Substitutions in a helical minibinder against ureidoglycolate hydrolase

The target was ureidoglycolate hydrolase from Alphaproteobacteria, with this sequence: MIEKIFKPVKISKENFANYGDLISTNNVKPIDINNGYAKRFDNLANINTSKDQGKTIVSIFTALKRTFPMKINMMEKHPLGSQAFIPMKETTFLAFVAPQNNKPNIEKIESFIIPPGIGINYKPGTWHFPLISTENMNFLIVDRQGPGNNLVIEDLEKEKIILEY

The starting design was an 80-residue minibinder: MLEELEEIEEDLQEMAKELFKELRRLQKIQEAFTEMGDNEKALETSKLLREVKALYGFVLYLDNEVDRLIAEEKKKEEEQ

Structure prediction before any mutation:
Amino acid sequence: MIEKIFKPVKISKENFANYGDLISTNNVKPIDINNGYAKRFDNLANINTSKDQGKTIVSIFTALKRTFPMKINMMEKHPLGSQAFIPMKETTFLAFVAPQNNKPNIEKIESFIIPPGIGINYKPGTWHFPLISTENMNFLIVDRQGPGNNLVIEDLEKEKIILEY
Amino acid sequence: MLEELEEIEEDLQEMAKELFKELRRLQKIQEAFTEMGDNEKALETSKLLREVKALYGFVLYLDNEVDRLIAEEKKKEEEQ
């Protein structure tokens, strides 16, 4: 049996571009608003939920802390809508992703460390493992509600994938 | 203690396998209702999918936790 071991790298706008958006104030020029009492960091994510009469909804996920090393037994995608994950606490979380494809291409899997204060938004169809938090904490979720099949899951147990952190 | 943990893990893996089969079935049913234009039943099926997916995810989470405990028990035995 050969285990496939993945170690995450620090996320950047550039290395995440194939998968979605980085919701971050880093390297973004703000606009002063409210007579100087606030700054707006504009247009950080493309929320895309309208396909097949979908609508944007907001939810909260109460995530349980993961321990590592961790088996990655499946991946999922949402073909009809984007999905944003915004931490409600200053902490690190992880992403485990593959490019859009019929099935996840194991040779194209990447994993990312998302530093404190940064969120992500998956493009429609990005393969990912569900939310991986390093702490028990809440995440604000912006995604799609609507008709059609917005959940595709692939079983990866036979691939023997391990995420180390 | 190691044997008990390994039996629990085997049971969790079988549960995950069965839940994945049910996910596949519900997905096919949801697709069928969508193709027929029965959006009310397609939406109801999507709600069931979310519930079964949540159970599947939690069973996989438990499998990972038990796997960690097994690894710790094996490490203790090697250090003795």

At the site, two binder helices lay across strands and loops of the target. Helix 1 ran along the target stretch from G148 to D155, while helix 2 mainly covered the target stretch from L64 to E76. From here on, residues belong to the binder unless assigned to the target. All structures and binding changes were predicted by computation, and none was observed in an experiment.

1. The Y56L variant was predicted to bind about as tightly as the starting design, which stayed in place. On helix 2, the tyrosine had rested against target M74, whereas leucine found no steady partner. New contacts from F20 to target M74 and from Q13 to target E157 may have compensated.

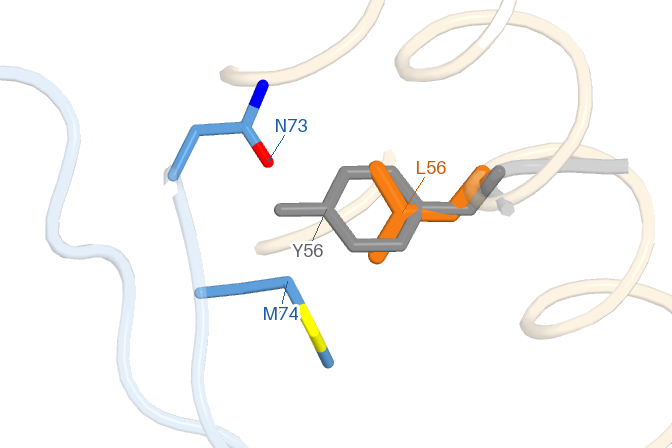
Y56L is shown beside target N73 and M74, with the old side chain in gray, the new one in orange and target residues in blue. Dashes in these pictures mark polar contacts in a single prediction; the discussion ignores those that don't recur across predictions.

2. With R24K/A71E in place, the modelled binder engaged the target about as well as before, and the pair was not kept. On helix 1, position 24 traded a salt bridge with target E154 for a hydrogen bond to the backbone of target I153. Position 71 made no lasting contact either way.

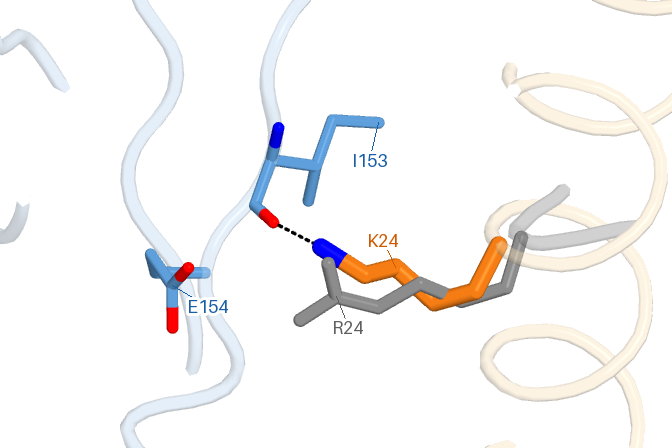
R24K is shown with target I153 and E154.

3. The sequence containing L60E bound with essentially unchanged predicted tightness and was set aside. Leucine on helix 2 had lain against target N73, while glutamate only grazed target F129. L23 also picked up target I153, so the leucine's contact appeared replaceable.

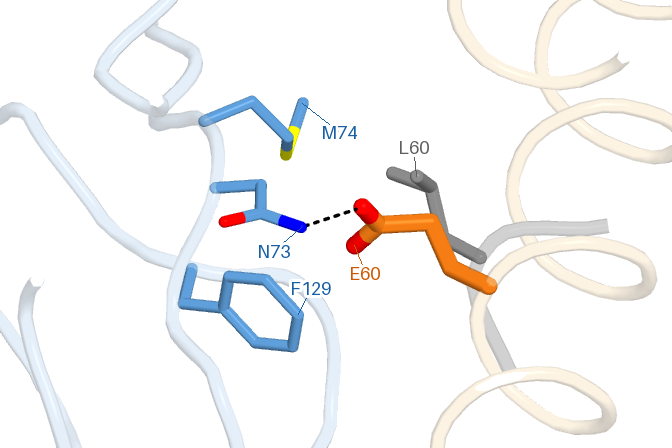
L60E is shown with target N73, M74 and F129.

4. The R24S variant was computed to bind about as tightly as the starting design and was not retained. Serine gave up the salt bridge to target E154 and put nothing in its place. Together with the lysine result, this suggested that the bridge contributed little, as is common for charge pairs exposed to water.

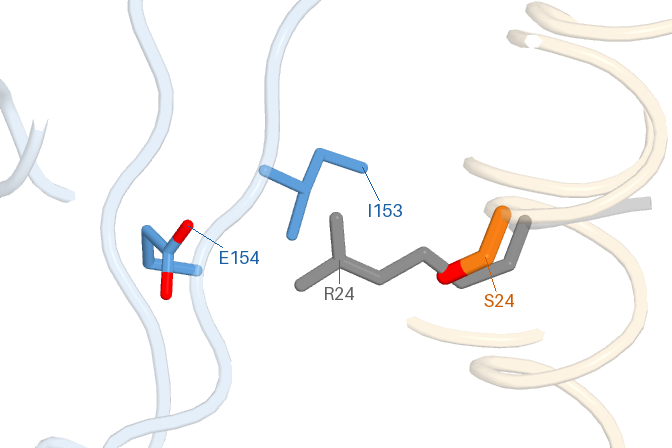
R24S is shown with target I153 and E154.

5. With E31K/F58L/N64F in place, predicted binding was worse, and the set was dropped. E31 had hydrogen-bonded to target N149, F58 had no steady contact, and N64 had fitted against target M70 and K71, bonding to the latter's backbone. A phenylalanine side chain cannot make that bond, but the variant could not be placed reliably, and no single substitution could be blamed.

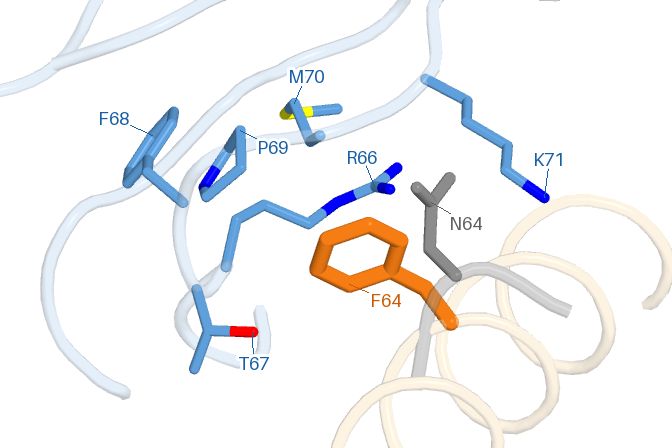
N64F is shown with target residues R66 through K71.

6. The sequence containing L60K was predicted to bind more loosely and was discarded. Leucine had touched target N73, but no dependable arrangement emerged for lysine. Since glutamate had been tolerated here, the trouble may have been positive charge rather than the loss of leucine.

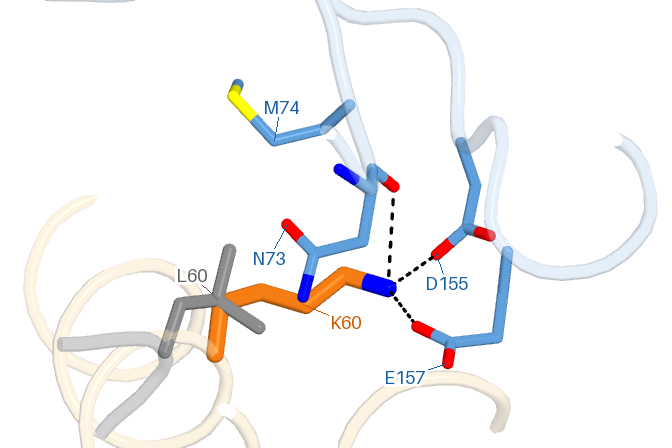
L60K is shown with target N73, M74, D155 and E157.

7. The R68H variant was predicted to bind far more tightly and became the best design so far. Late in helix 2, arginine had reached only target T67. Histidine nestled against target T67, F68 and P69 and hydrogen-bonded to the backbone of target T67 and P69. Its compact ring, able to donate and accept hydrogen bonds, probably suited this loop better than a long, flexible chain.

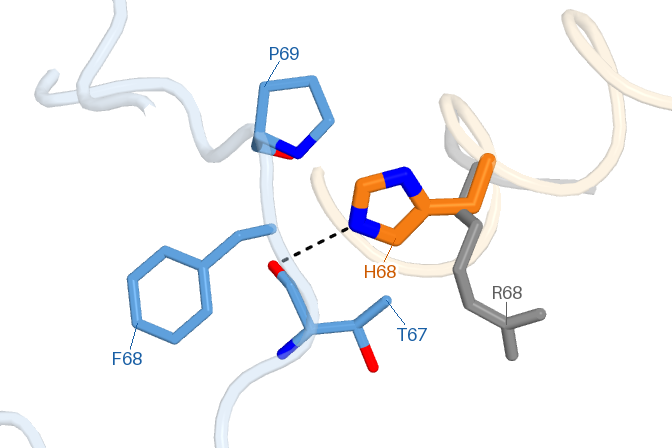
R68H is shown with target T67, F68 and P69.

8. With A42S added, the target was engaged better in the model, and the substitution was carried forward. Early in helix 2, alanine had lacked a stable contact, whereas serine met target P147 and hydrogen-bonded to the backbone of target G148. N39, L43 and R50 also gained contacts along that stretch, although a few were lost elsewhere. A small hydroxyl group plausibly helped seat the helix against exposed backbone.

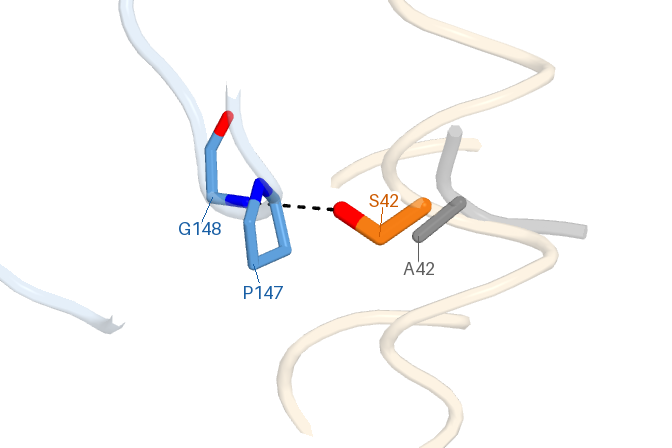
A42S is shown with target P147 and G148, with the old binder superimposed on the new pose.

9. The sequence containing N39L showed about the same predicted tightness, so asparagine stayed. Leucine kept the contact with target P147 but could not hydrogen-bond to target Q53. Contacts farther along helix 2 came and went, with no apparent net effect.

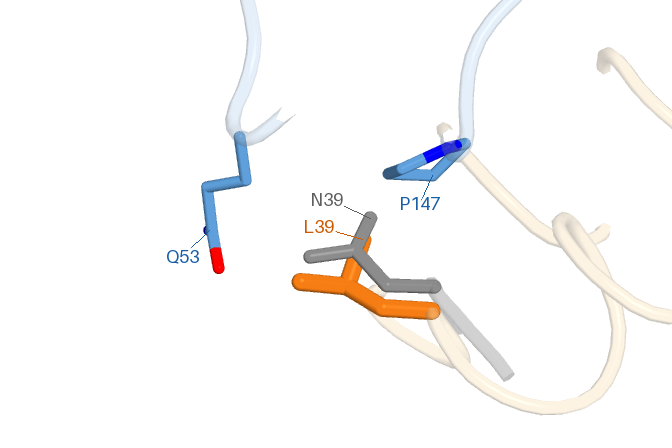
N39L is shown with target Q53 and P147.

10. The L43F variant was predicted to bind less tightly than the best design so far and was rejected. Leucine had sat against target G146, while phenylalanine held no steady contact. N39 and S42 lost target P147, and the bond from S42 to target G148 disappeared. The bulky ring may have pushed the helix off this loop.

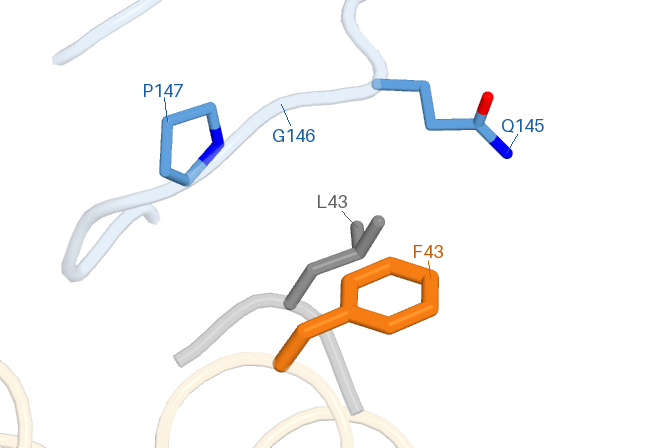
L43F is shown with target Q145, G146 and P147.

11. With E9Y/Q13F/S42E in place, computed binding was far worse, and none of them was kept. On helix 1, E9 had formed a salt bridge with target K71, which Q13 only brushed, while on helix 2, S42 had held target P147 and G148. Losing the bridge or crowding the loop could each have hurt, but the variant's position was too uncertain to tell.

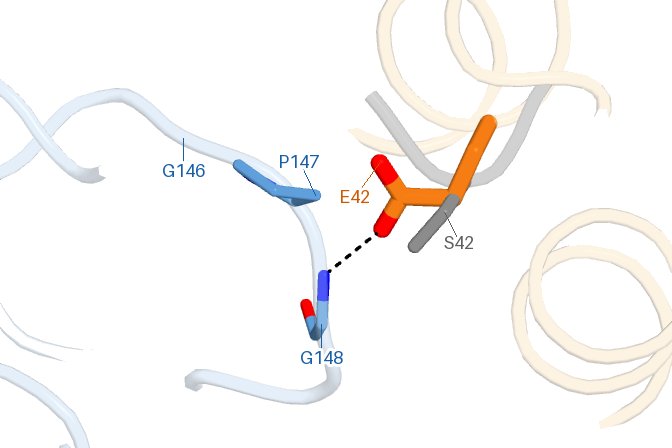
S42E is shown with target G146, P147 and G148.

12. The sequence containing G57V was predicted to bind more tightly and became the best design so far. Glycine in the middle of helix 2 had offered no steady contact, whereas valine reached target P130. Filling that gap with nonpolar surface was the likely benefit, and L23, Y61 and N64 gained packing too.

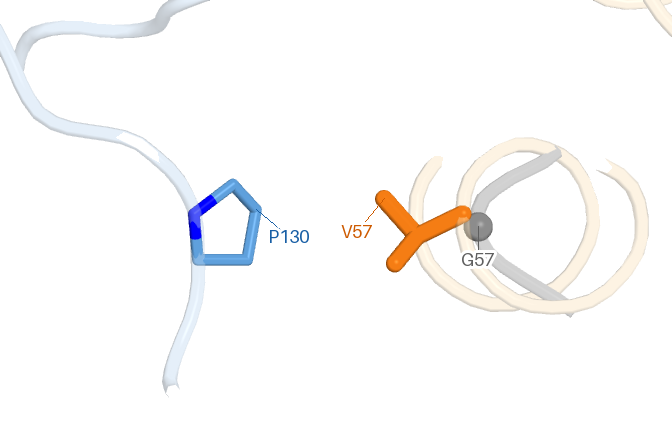
G57V is shown with target P130.

13. The Q27Y/L49M variant bound more tightly in the model, and both substitutions were kept. On helix 1, position 27 exchanged a hydrogen bond to the backbone of target L151 for glancing contacts with target N149, L151 and V152. On helix 2, methionine settled against target L151, which leucine had only skimmed. Its longer reach may have helped, but neither substitution was tested alone.

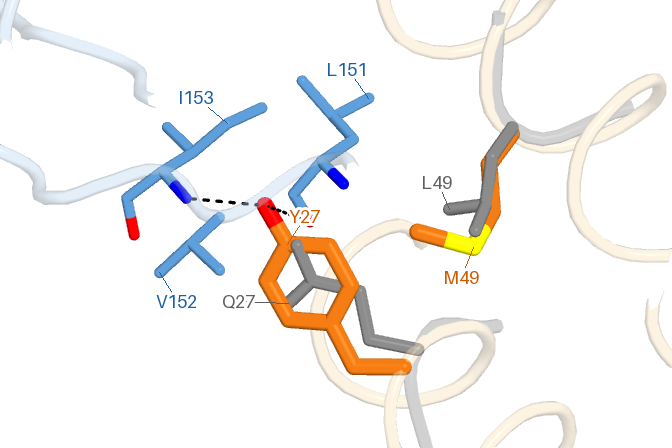
Q27Y/L49M is shown with target L151, V152 and I153.

14. With L43Y in place, predicted engagement was worse, so leucine remained. Leucine had by now contacted target Q145 and G146, while tyrosine held only the former, adding a hydrogen bond. Meanwhile S42 lost target P147 and V57 lost target P130. As with phenylalanine, an aromatic ring here seemed to cost other residues their fit.

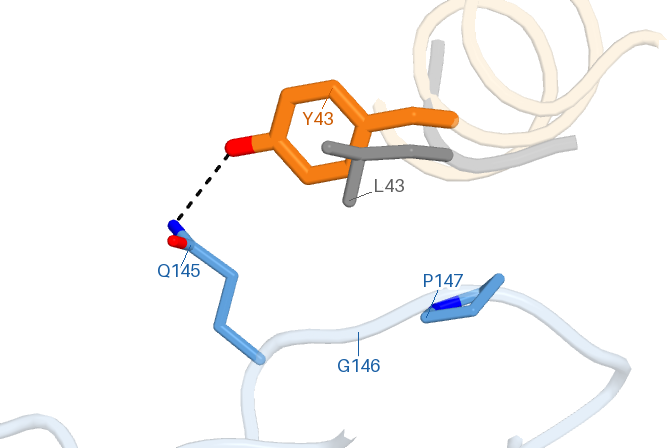
L43Y is shown with target Q145, G146 and P147.

15. The sequence containing M15K/Q30N/A54G was computed to bind more tightly and was carried forward whole. Positions 15 and 54 had no steady target contact before or after. On helix 1, N30 preserved glutamine's bond to the backbone of target G148 and its packing against target N149, and added a hydrogen bond to the latter. S46 and K47 also engaged target G148 and Q145, respectively. The shorter amide may have fitted the loop better, though its effect was not isolated.

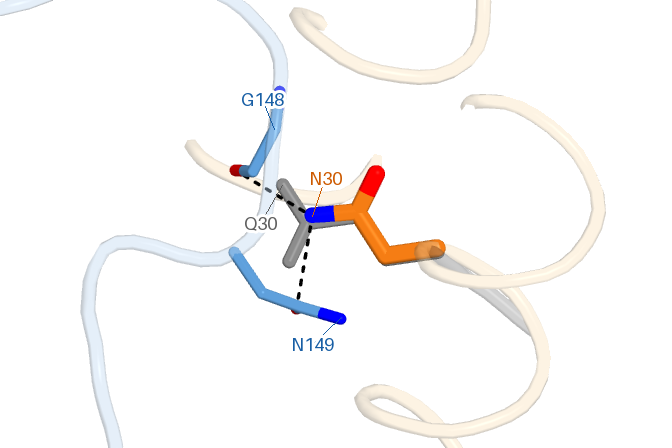
Q30N is shown with target G148 and N149.

16. The Y27R variant was predicted to bind about as tightly as the best design so far and was not adopted. Tyrosine had by then made packing contact and a backbone hydrogen bond with target N149, while arginine merely brushed target N149, L151 and V152. The contacts did not explain why this cost so little.

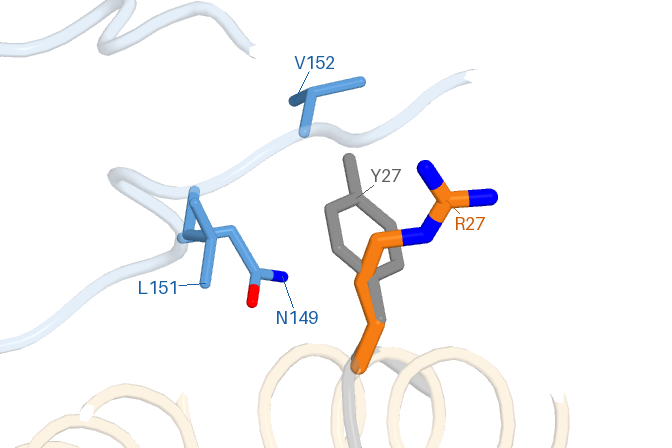
Y27R is shown with target N149, L151 and V152.

17. With S42A/K47R in place, the modelled target was engaged less well, and the pair was dropped. Alanine lost serine's packing against target P147 and its bond to target G148. Arginine lost lysine's contact with target Q145, and N39 let go of target Q53. This agreed with the earlier gain from serine, although K47R may have shared the cost.

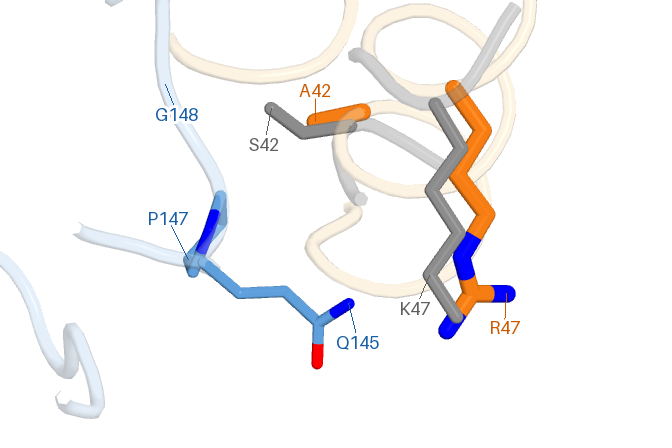
S42A/K47R is shown with target Q145, P147 and G148.

The best design overall was variant 15, carrying M15K/Q27Y/Q30N/A42S/L49M/A54G/G57V/R68H. It was predicted to bind far better than the start, with a confidently modelled interface.

Its sequence was: MLEELEEIEEDLQEKAKELFKELRRLYKINEAFTEMGDNEKSLETSKLMREVKGLYVFVLYLDNEVDHLIAEEKKKEEEQ

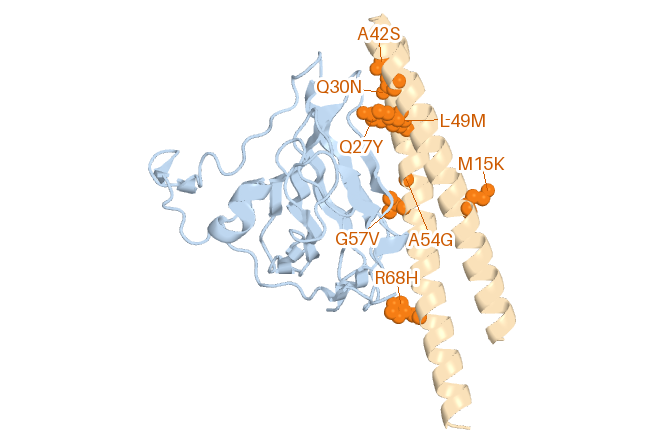
The whole final complex is shown with the target in pale blue, the binder in pale orange and side chains that differ from the start as orange spheres.

So what did this target want from a binder? The predictions favored compact polar side chains that bonded to the backbone of its loops: histidine at 68 against target T67 to P69, and serine at 42 against target P147 and G148. Between them, they favored a small nonpolar valine at 57 against target P130. Asparagine at 30 and methionine at 49 fitted well, but were supported only in combination. The final interface also retained E9, D63, N64 and D67 around target K71, K53 paired with target E76, and aromatic packing from F20 and Y61.

Positions 24, 27, 39 and 56 tolerated the replacements tried. The predictions argued against aromatic rings at 43 and lysine at 60 and, less certainly because other substitutions came along, against replacing S42 or N64.